# Interface mutations in an antibody Fv designed against a PadR family transcriptional regulator

The target was a PadR family transcriptional regulator.

Target sequence: MSTKDDSPDKSTGTNRSTARRNATAAADLTAFQNNILVILAEEPMYGLAIKRELETYYGEDVNHGRLYPNLDDLVERGFVKKSELDKRTNQYELTDDGLQVVFGHLDWAFSKLVTDDERAETVTDLIDSNTGRALATDGGEC

Starting Fv, numbered sequentially along each chain (H: marks heavy-chain and L: light-chain residues, while target residues carry no prefix): VH: QITLKESGPTLVKPTQTLTLTCTFSGFSMDIDDAGISWIRQPPGKALEWLALITWSGETDNNPSLKSRLTVTKDTSKNQVVLTMTNMDPVDTATYYCARISSSLALDYWGQGTLVTVSS VL: DIQMTQSPSSLSTSVGDRVTITCRASQGVMKYVAWYQQKPGKAPKLLIYEASNLQSGVASRFSGSGSGTDFTFTISSLQPEDVATYFCQQDKQSPWTFGQGTKLEIK

This is the structural model for those sequences.
Amino acid sequence: MSTKDDSPDKSTGTNRSTARRNATAAADLTAFQNNILVILAEEPMYGLAIKRELETYYGEDVNHGRLYPNLDDLVERGFVKKSELDKRTNQYELTDDGLQVVFGHLDWAFSKLVTDDERAETVTDLIDSNTGRALATDGGEC
Amino acid sequence: QITLKESGPTLVKPTQTLTLTCTFSGFSMDIDDAGISWIRQPPGKALEWLALITWSGETDNNPSLKSRLTVTKDTSKNQVVLTMTNMDPVDTATYYCARISSSLALDYWGQGTLVTVSS
Amino acid sequence: DIQMTQSPSSLSTSVGDRVTITCRASQGVMKYVAWYQQKPGKAPKLLIYEASNLQSGVASRFSGSGSGTDFTFTISSLQPEDVATYFCQQDKQSPWTFGQGTKLEIK
């Protein structure tokens, strides 16, 4: 009974519609908030680790009085959750909705950027170069 | 001047609970966005990370010891407390507390306290 | 858990020599490696953080490099006071882990 309910796939047509709604949700976020989502797309992190990643990206200090209200807002919006593993570990983690916001923003950006085959090839090359980096977060290098 | 000091018992019997306090000065966890980590080193052996707590109250425990460790803080007293249950002779080590910098490096360490676990 | 494997385990060399110690992570840790010096009976001292950044107050003969899985720590010209054990440590992923150490001695 219950196992059948899931099945179908929510796949292709739903993906397009979801991606567009999430692009709209990404437009409601500040650049700072979108950067937090991108950082958390790699893995769950403590607030101090998120702060370190933002400071690396911006090349300047990030104040916790700016960071934590924005994390709280992203949690309230359902894009980030504060996970607790075994009561002794807690971190900020991207939700499925949060990941879809990141993808929605990328989809919108590509819809403006990819104007011809040469630019499509450039994007493909960027993806290829980053595929090695994505695999490296599991056990490699960049 | 940043300093940290570990305090607590130096001799513990097997099965007892160890409670260590890290008292620090020269920084504030809240103001300086800092954390505190606990690390131990058995005599002549490598360092082993135990746990951390951040200024915002985030905690993380080494999974190999997870159910035995609890870390709490009292920022008004500049103290962090480690509790480790069910001590065993293999837990004999020097226990350190260290400050976690904004780069997550352990930039200042206490002098350490040797805890011996024996009958 | 991410293992940090140091090489060599011990090293004996002369004052003024260049010393190189390597550390390999079992998984990618990006730039999130620190290097510590520990003298007998003392707590570790942070020398390098985020692979290549020299900690404040640390002599400029110490340096680090690397990213991903392979990291190198270098002393450009060994001094007598550098006799110690050196550890690498990753802080990319819980649990944070240390290398087993490299004991450095002077011939």

All structures and effects on binding described here were computed rather than measured.

## The heavy-chain CDR-H3 and CDR-H2 loops

The first step, H:L104V, altered a CDR-H3 leucine that rested against Leu48, Ala49 and Arg52 on a target helix. With this mutation engineered into the Fv, the target was predicted to find it a looser partner, and the starting design remained the parent sequence, the best so far and the basis of the next step. No reliable bound structure was obtained. Valine is shorter and branches closer to the backbone, so it may have failed to reach the helix.

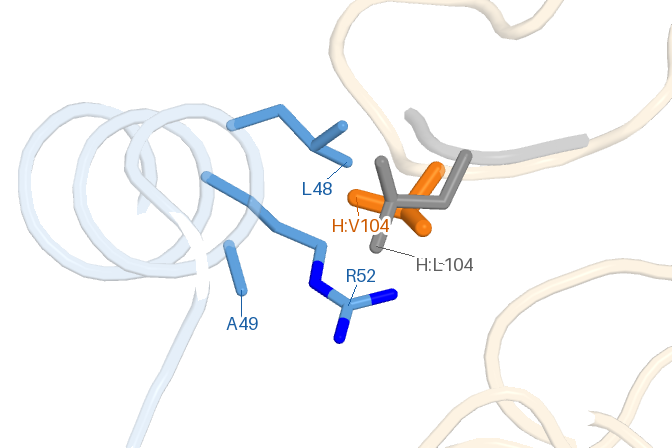
H:L104V beside target Leu48, Ala49 and Arg52, with the old side chain in gray, the new one in orange and target residues in blue. Throughout, dashed lines are the polar contacts of just the one model drawn; the text goes by what most predictions agree on, which may be fewer bonds.

The next step modeled H:L104N, replacing the same helix-facing leucine, and it appeared to impair binding. Leucine was retained. Again the complex could not be placed with confidence. Asparagine is close to leucine in size but polar, so the two variants together suggested that this position needed both reach and hydrophobicity.

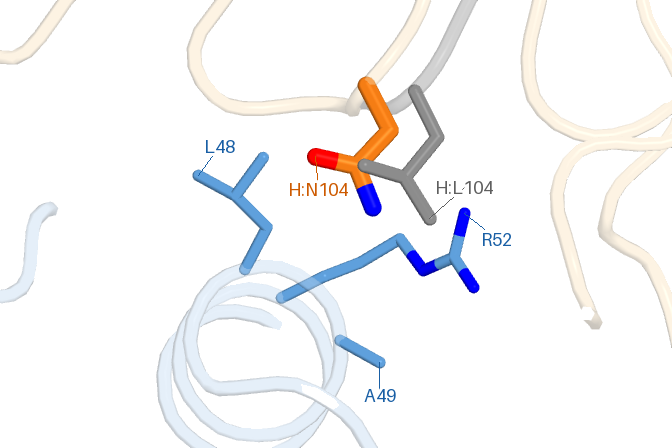
H:L104N with target Leu48, Ala49 and Arg52.

In CDR-H2, H:G57S added a side chain where glycine had only grazed Asn90 of the target. Predicted binding moved neither up nor down, and the parent sequence was kept. Serine remained at the fringe of Asn90, while H:Thr59 lost its hydrogen bond to the Arg88 backbone, a bond that therefore seemed dispensable.

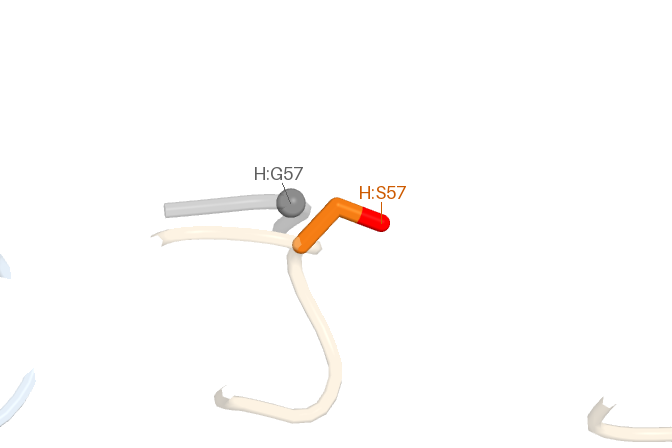
H:G57S, with no target residue near enough to be drawn.

## The light-chain CDR-L1 and CDR-L3 loops

The mutation L:Q27Y replaced a CDR-L1 glutamine that had no persistent contact with the target. The variant was predicted to be an equally effective binder and was not carried forward. Tyrosine merely brushed Asp138, probably too lightly to matter. Elsewhere, the Arg88 backbone exchanged its hydrogen bond with H:Thr59 for one with the H:Asn61 backbone.

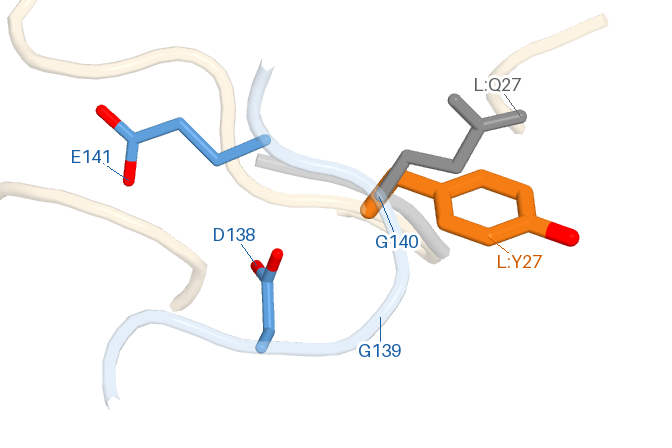
L:Q27Y with target Asp138, Gly139, Gly140 and Glu141.

In CDR-L3, L:D91H substituted an aspartate that formed a salt bridge with Arg52. With histidine in place, the Fv was expected to be a looser partner for the target, so aspartate stayed. The variant gave no dependable binding geometry. A largely neutral, bulkier histidine presumably could not replace a carboxylate as the partner of this arginine.

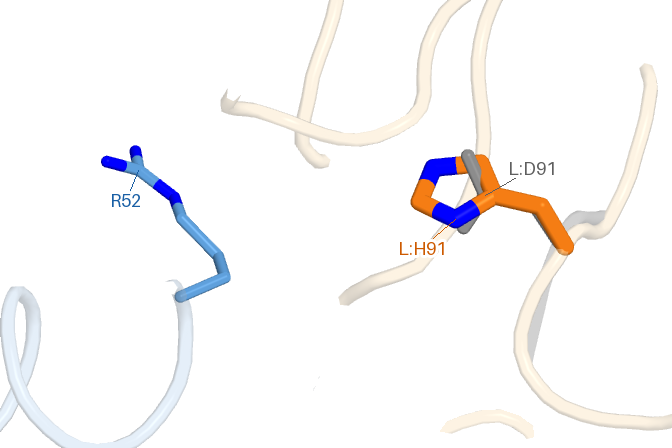
L:D91H with target Arg52.

The following step, L:Y32Q, concerned a CDR-L1 tyrosine that lay against Arg52 and hydrogen-bonded to Glu53. When modeled, it appeared to impair binding and was set aside. The position of the Fv was too uncertain for contacts to be assigned. Glutamine can still form hydrogen bonds, which pointed to the loss of the flat aromatic surface beside Arg52 as a likely cause.

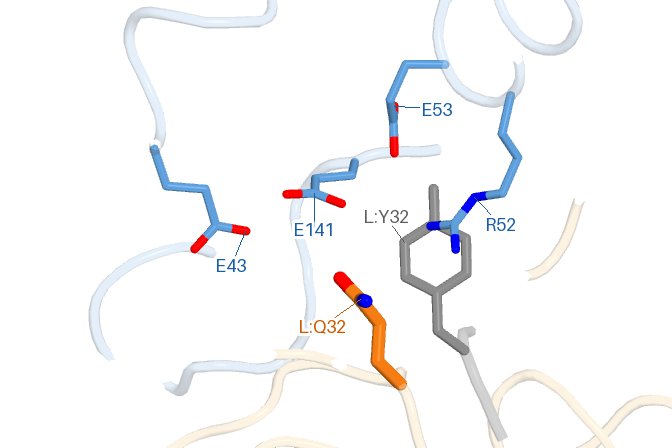
L:Y32Q with target Glu43, Arg52, Glu53 and Glu141.

## Target Tyr46 and the nearby glutamates

The mutation H:L52I exchanged a CDR-H2 leucine, which sat against Tyr46, for its isomer. Computed binding stayed level with that of the parent sequence, and leucine was kept. Isoleucine made the same contact, suggesting that either branching pattern could supply the nonpolar surface.

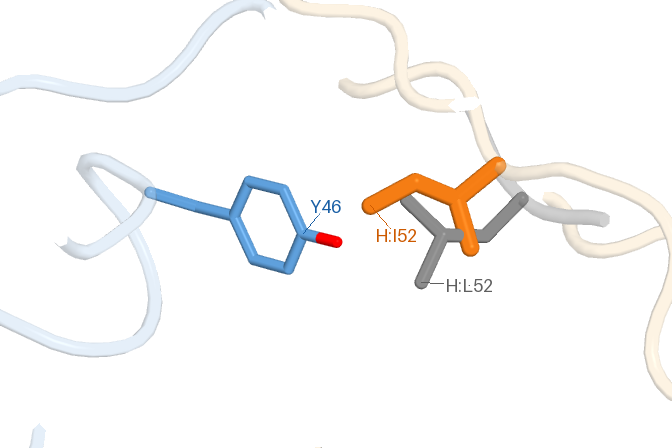
H:L52I with target Tyr46.

In CDR-L1, L:M30K replaced a methionine in marginal contact with Glu42 and Glu53. This variant was predicted to be a stronger binder and became the parent sequence. Lysine formed salt bridges with both glutamates, and H:Glu58 gained a contact with target Tyr92. The benefit probably came from placing a positive charge, on a similarly long and flexible side chain, within reach of an acidic patch.

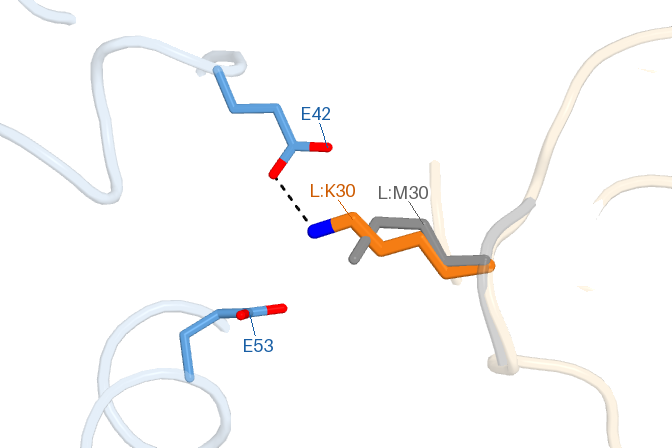
L:M30K with target Glu42 and Glu53.

The next mutation was L:Y32E, at the tyrosine that now leaned on both Arg52 and Glu53 and hydrogen-bonded to the latter. The target was predicted to find this Fv a looser partner, and tyrosine was retained. Glutamate kept contact with Arg52 and formed a salt bridge to it, but also lay close to the negative charge of Glu53. Repulsion may have offset the new attraction, although the neutral glutamine had also fared poorly, implicating the missing ring in both cases.

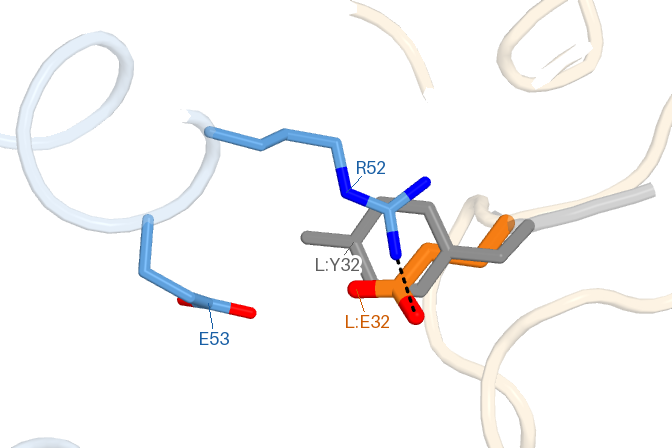
L:Y32E with target Arg52 and Glu53.

## The surface around target His64, Tyr68 and Thr89

In CDR-H2, H:S56P replaced a serine that touched Tyr68 and hydrogen-bonded to it. The modeled change appeared to leave binding unaffected and was not adopted. Proline still lay against Tyr68, without the hydrogen bond, and H:Glu58 no longer rested on Tyr46. Either these interactions contributed little or the packing and rigidity of proline compensated for them.

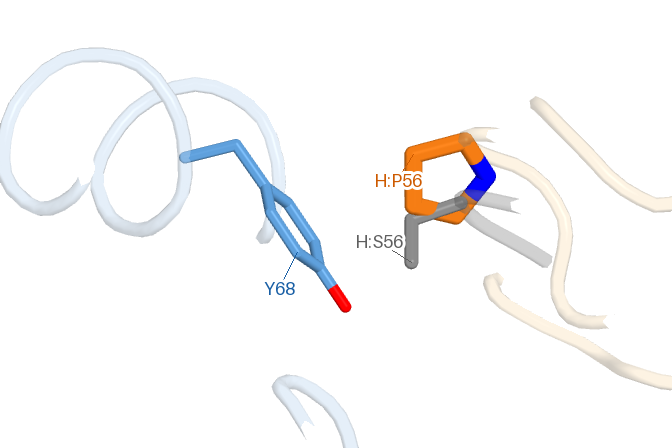
H:S56P with target Tyr68.

In CDR-L3, L:S94L altered a serine that scarcely reached Tyr46. Predicted binding moved upward, and the mutation joined L:M30K in the parent sequence. Leucine settled against Tyr46 and Thr89, and the Fv shifted on the target. H:Asp33 gained contact with Asn63 and a hydrogen bond to the His64 backbone, H:Leu52 moved from Tyr46 to Leu48, and H:Trp55 and H:Ser56 lost their packing against Tyr68. The larger nonpolar side chain plausibly filled space left open by serine, although its direct contribution could not be separated from the rearrangement.

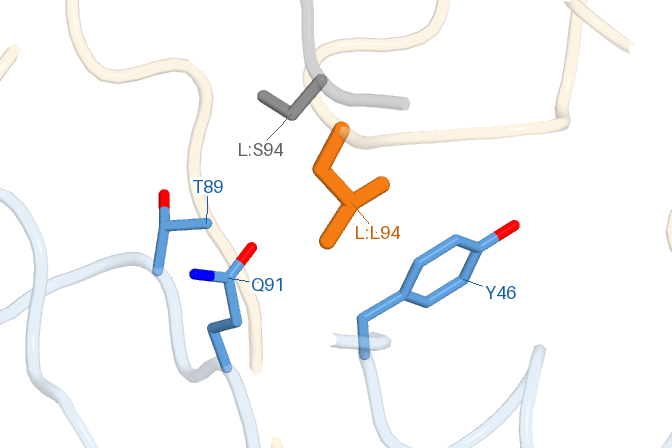
L:S94L with target Tyr46, Thr89 and Gln91.

The mutation H:W55P replaced a CDR-H2 tryptophan that by then rested only on His64. The variant was computed to be a stronger binder and was taken as the new parent sequence. Proline preserved the His64 contact, H:Thr54 moved from Leu48 to Tyr68, and H:Asp33 lost its salt bridge with Lys51. These contacts did not clearly explain the gain. Proline may have restrained the loop in a suitable conformation, or removal of the bulky indole may have eased its fit.

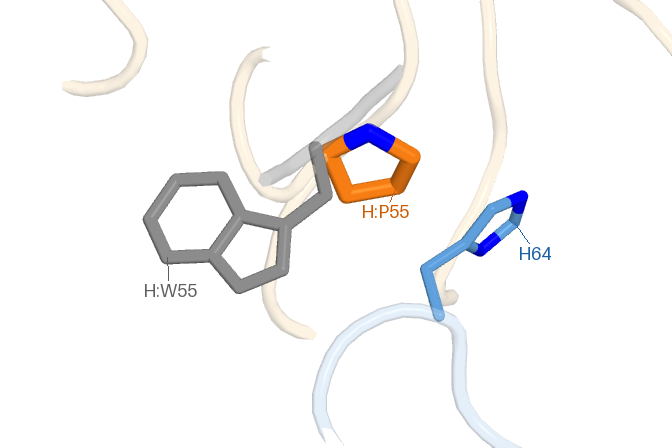
H:W55P with target His64.

In the same loop, H:E58V replaced a glutamate that now lay against Tyr68. With valine introduced, the Fv was expected to be an unchanged partner for the target, and glutamate was kept. Valine also packed against Tyr68, implying that this contact did not depend on charge.

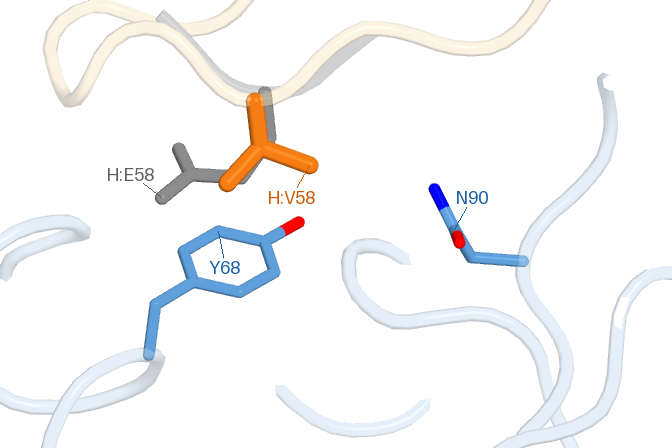
H:E58V with target Tyr68 and Asn90.

In CDR-H1, H:D33N neutralized an aspartate that contacted Asn63 and His64 and hydrogen-bonded to both the backbone and side chain of His64. As modeled, it appeared to have no effect on binding, and the parent sequence stood. Asparagine lost the packing contacts but kept the hydrogen bonds to His64 and added one to the Val62 backbone. With the Lys51 salt bridge already absent, hydrogen bonding probably mattered more here than charge.

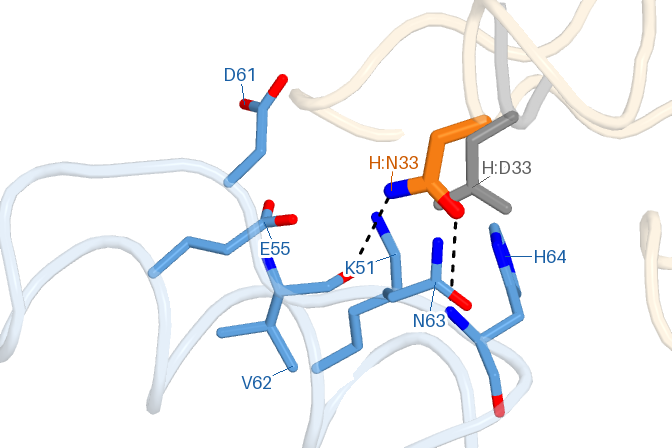
H:D33N with target Lys51, Glu55, Asp61, Val62, Asn63 and His64.

## The interface as a whole

The best design combined L:M30K/L:S94L/H:W55P. It was predicted to bind far better than the starting Fv, and its interface was modeled with confidence.

Final sequence: VH: QITLKESGPTLVKPTQTLTLTCTFSGFSMDIDDAGISWIRQPPGKALEWLALITPSGETDNNPSLKSRLTVTKDTSKNQVVLTMTNMDPVDTATYYCARISSSLALDYWGQGTLVTVSS VL: DIQMTQSPSSLSTSVGDRVTITCRASQGVKKYVAWYQQKPGKAPKLLIYEASNLQSGVASRFSGSGSGTDFTFTISSLQPEDVATYFCQQDKQLPWTFGQGTKLEIK

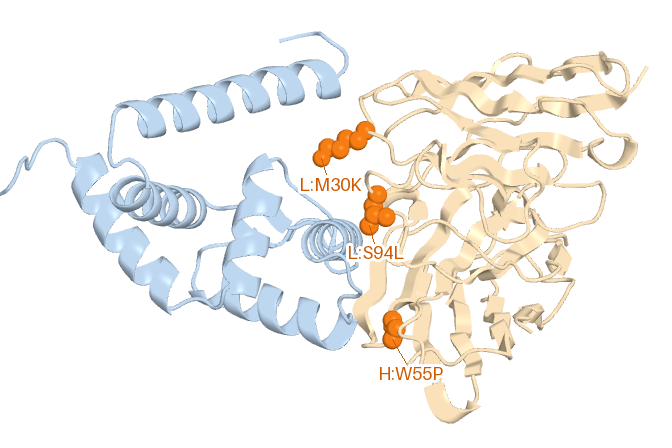
The final complex, with the target in pale blue, the Fv in pale orange and the side chains that differ from the start as orange spheres.

The predictions favored a binder that surrounded target Arg52 with a leucine at H:104, an aspartate at L:91 and a tyrosine at L:32. Around this core they favored a positive side chain at L:30, where lysine paired with Glu42 and Glu43 in the final model, and a larger hydrophobic one at L:94, against Tyr46 and Thr89. Beside His64, proline was preferred to tryptophan at H:55, and either aspartate or asparagine supplied hydrogen bonds from H:33.

Positions H:52, H:56, H:57, H:58 and L:27 each tolerated the one substitution tried, without predicted benefit. The changes the predictions disfavored all lay around Arg52: a shorter or polar residue at H:104, loss of the carboxylate at L:91, and replacement of the aromatic ring at L:32, even by a side chain that formed a new salt bridge.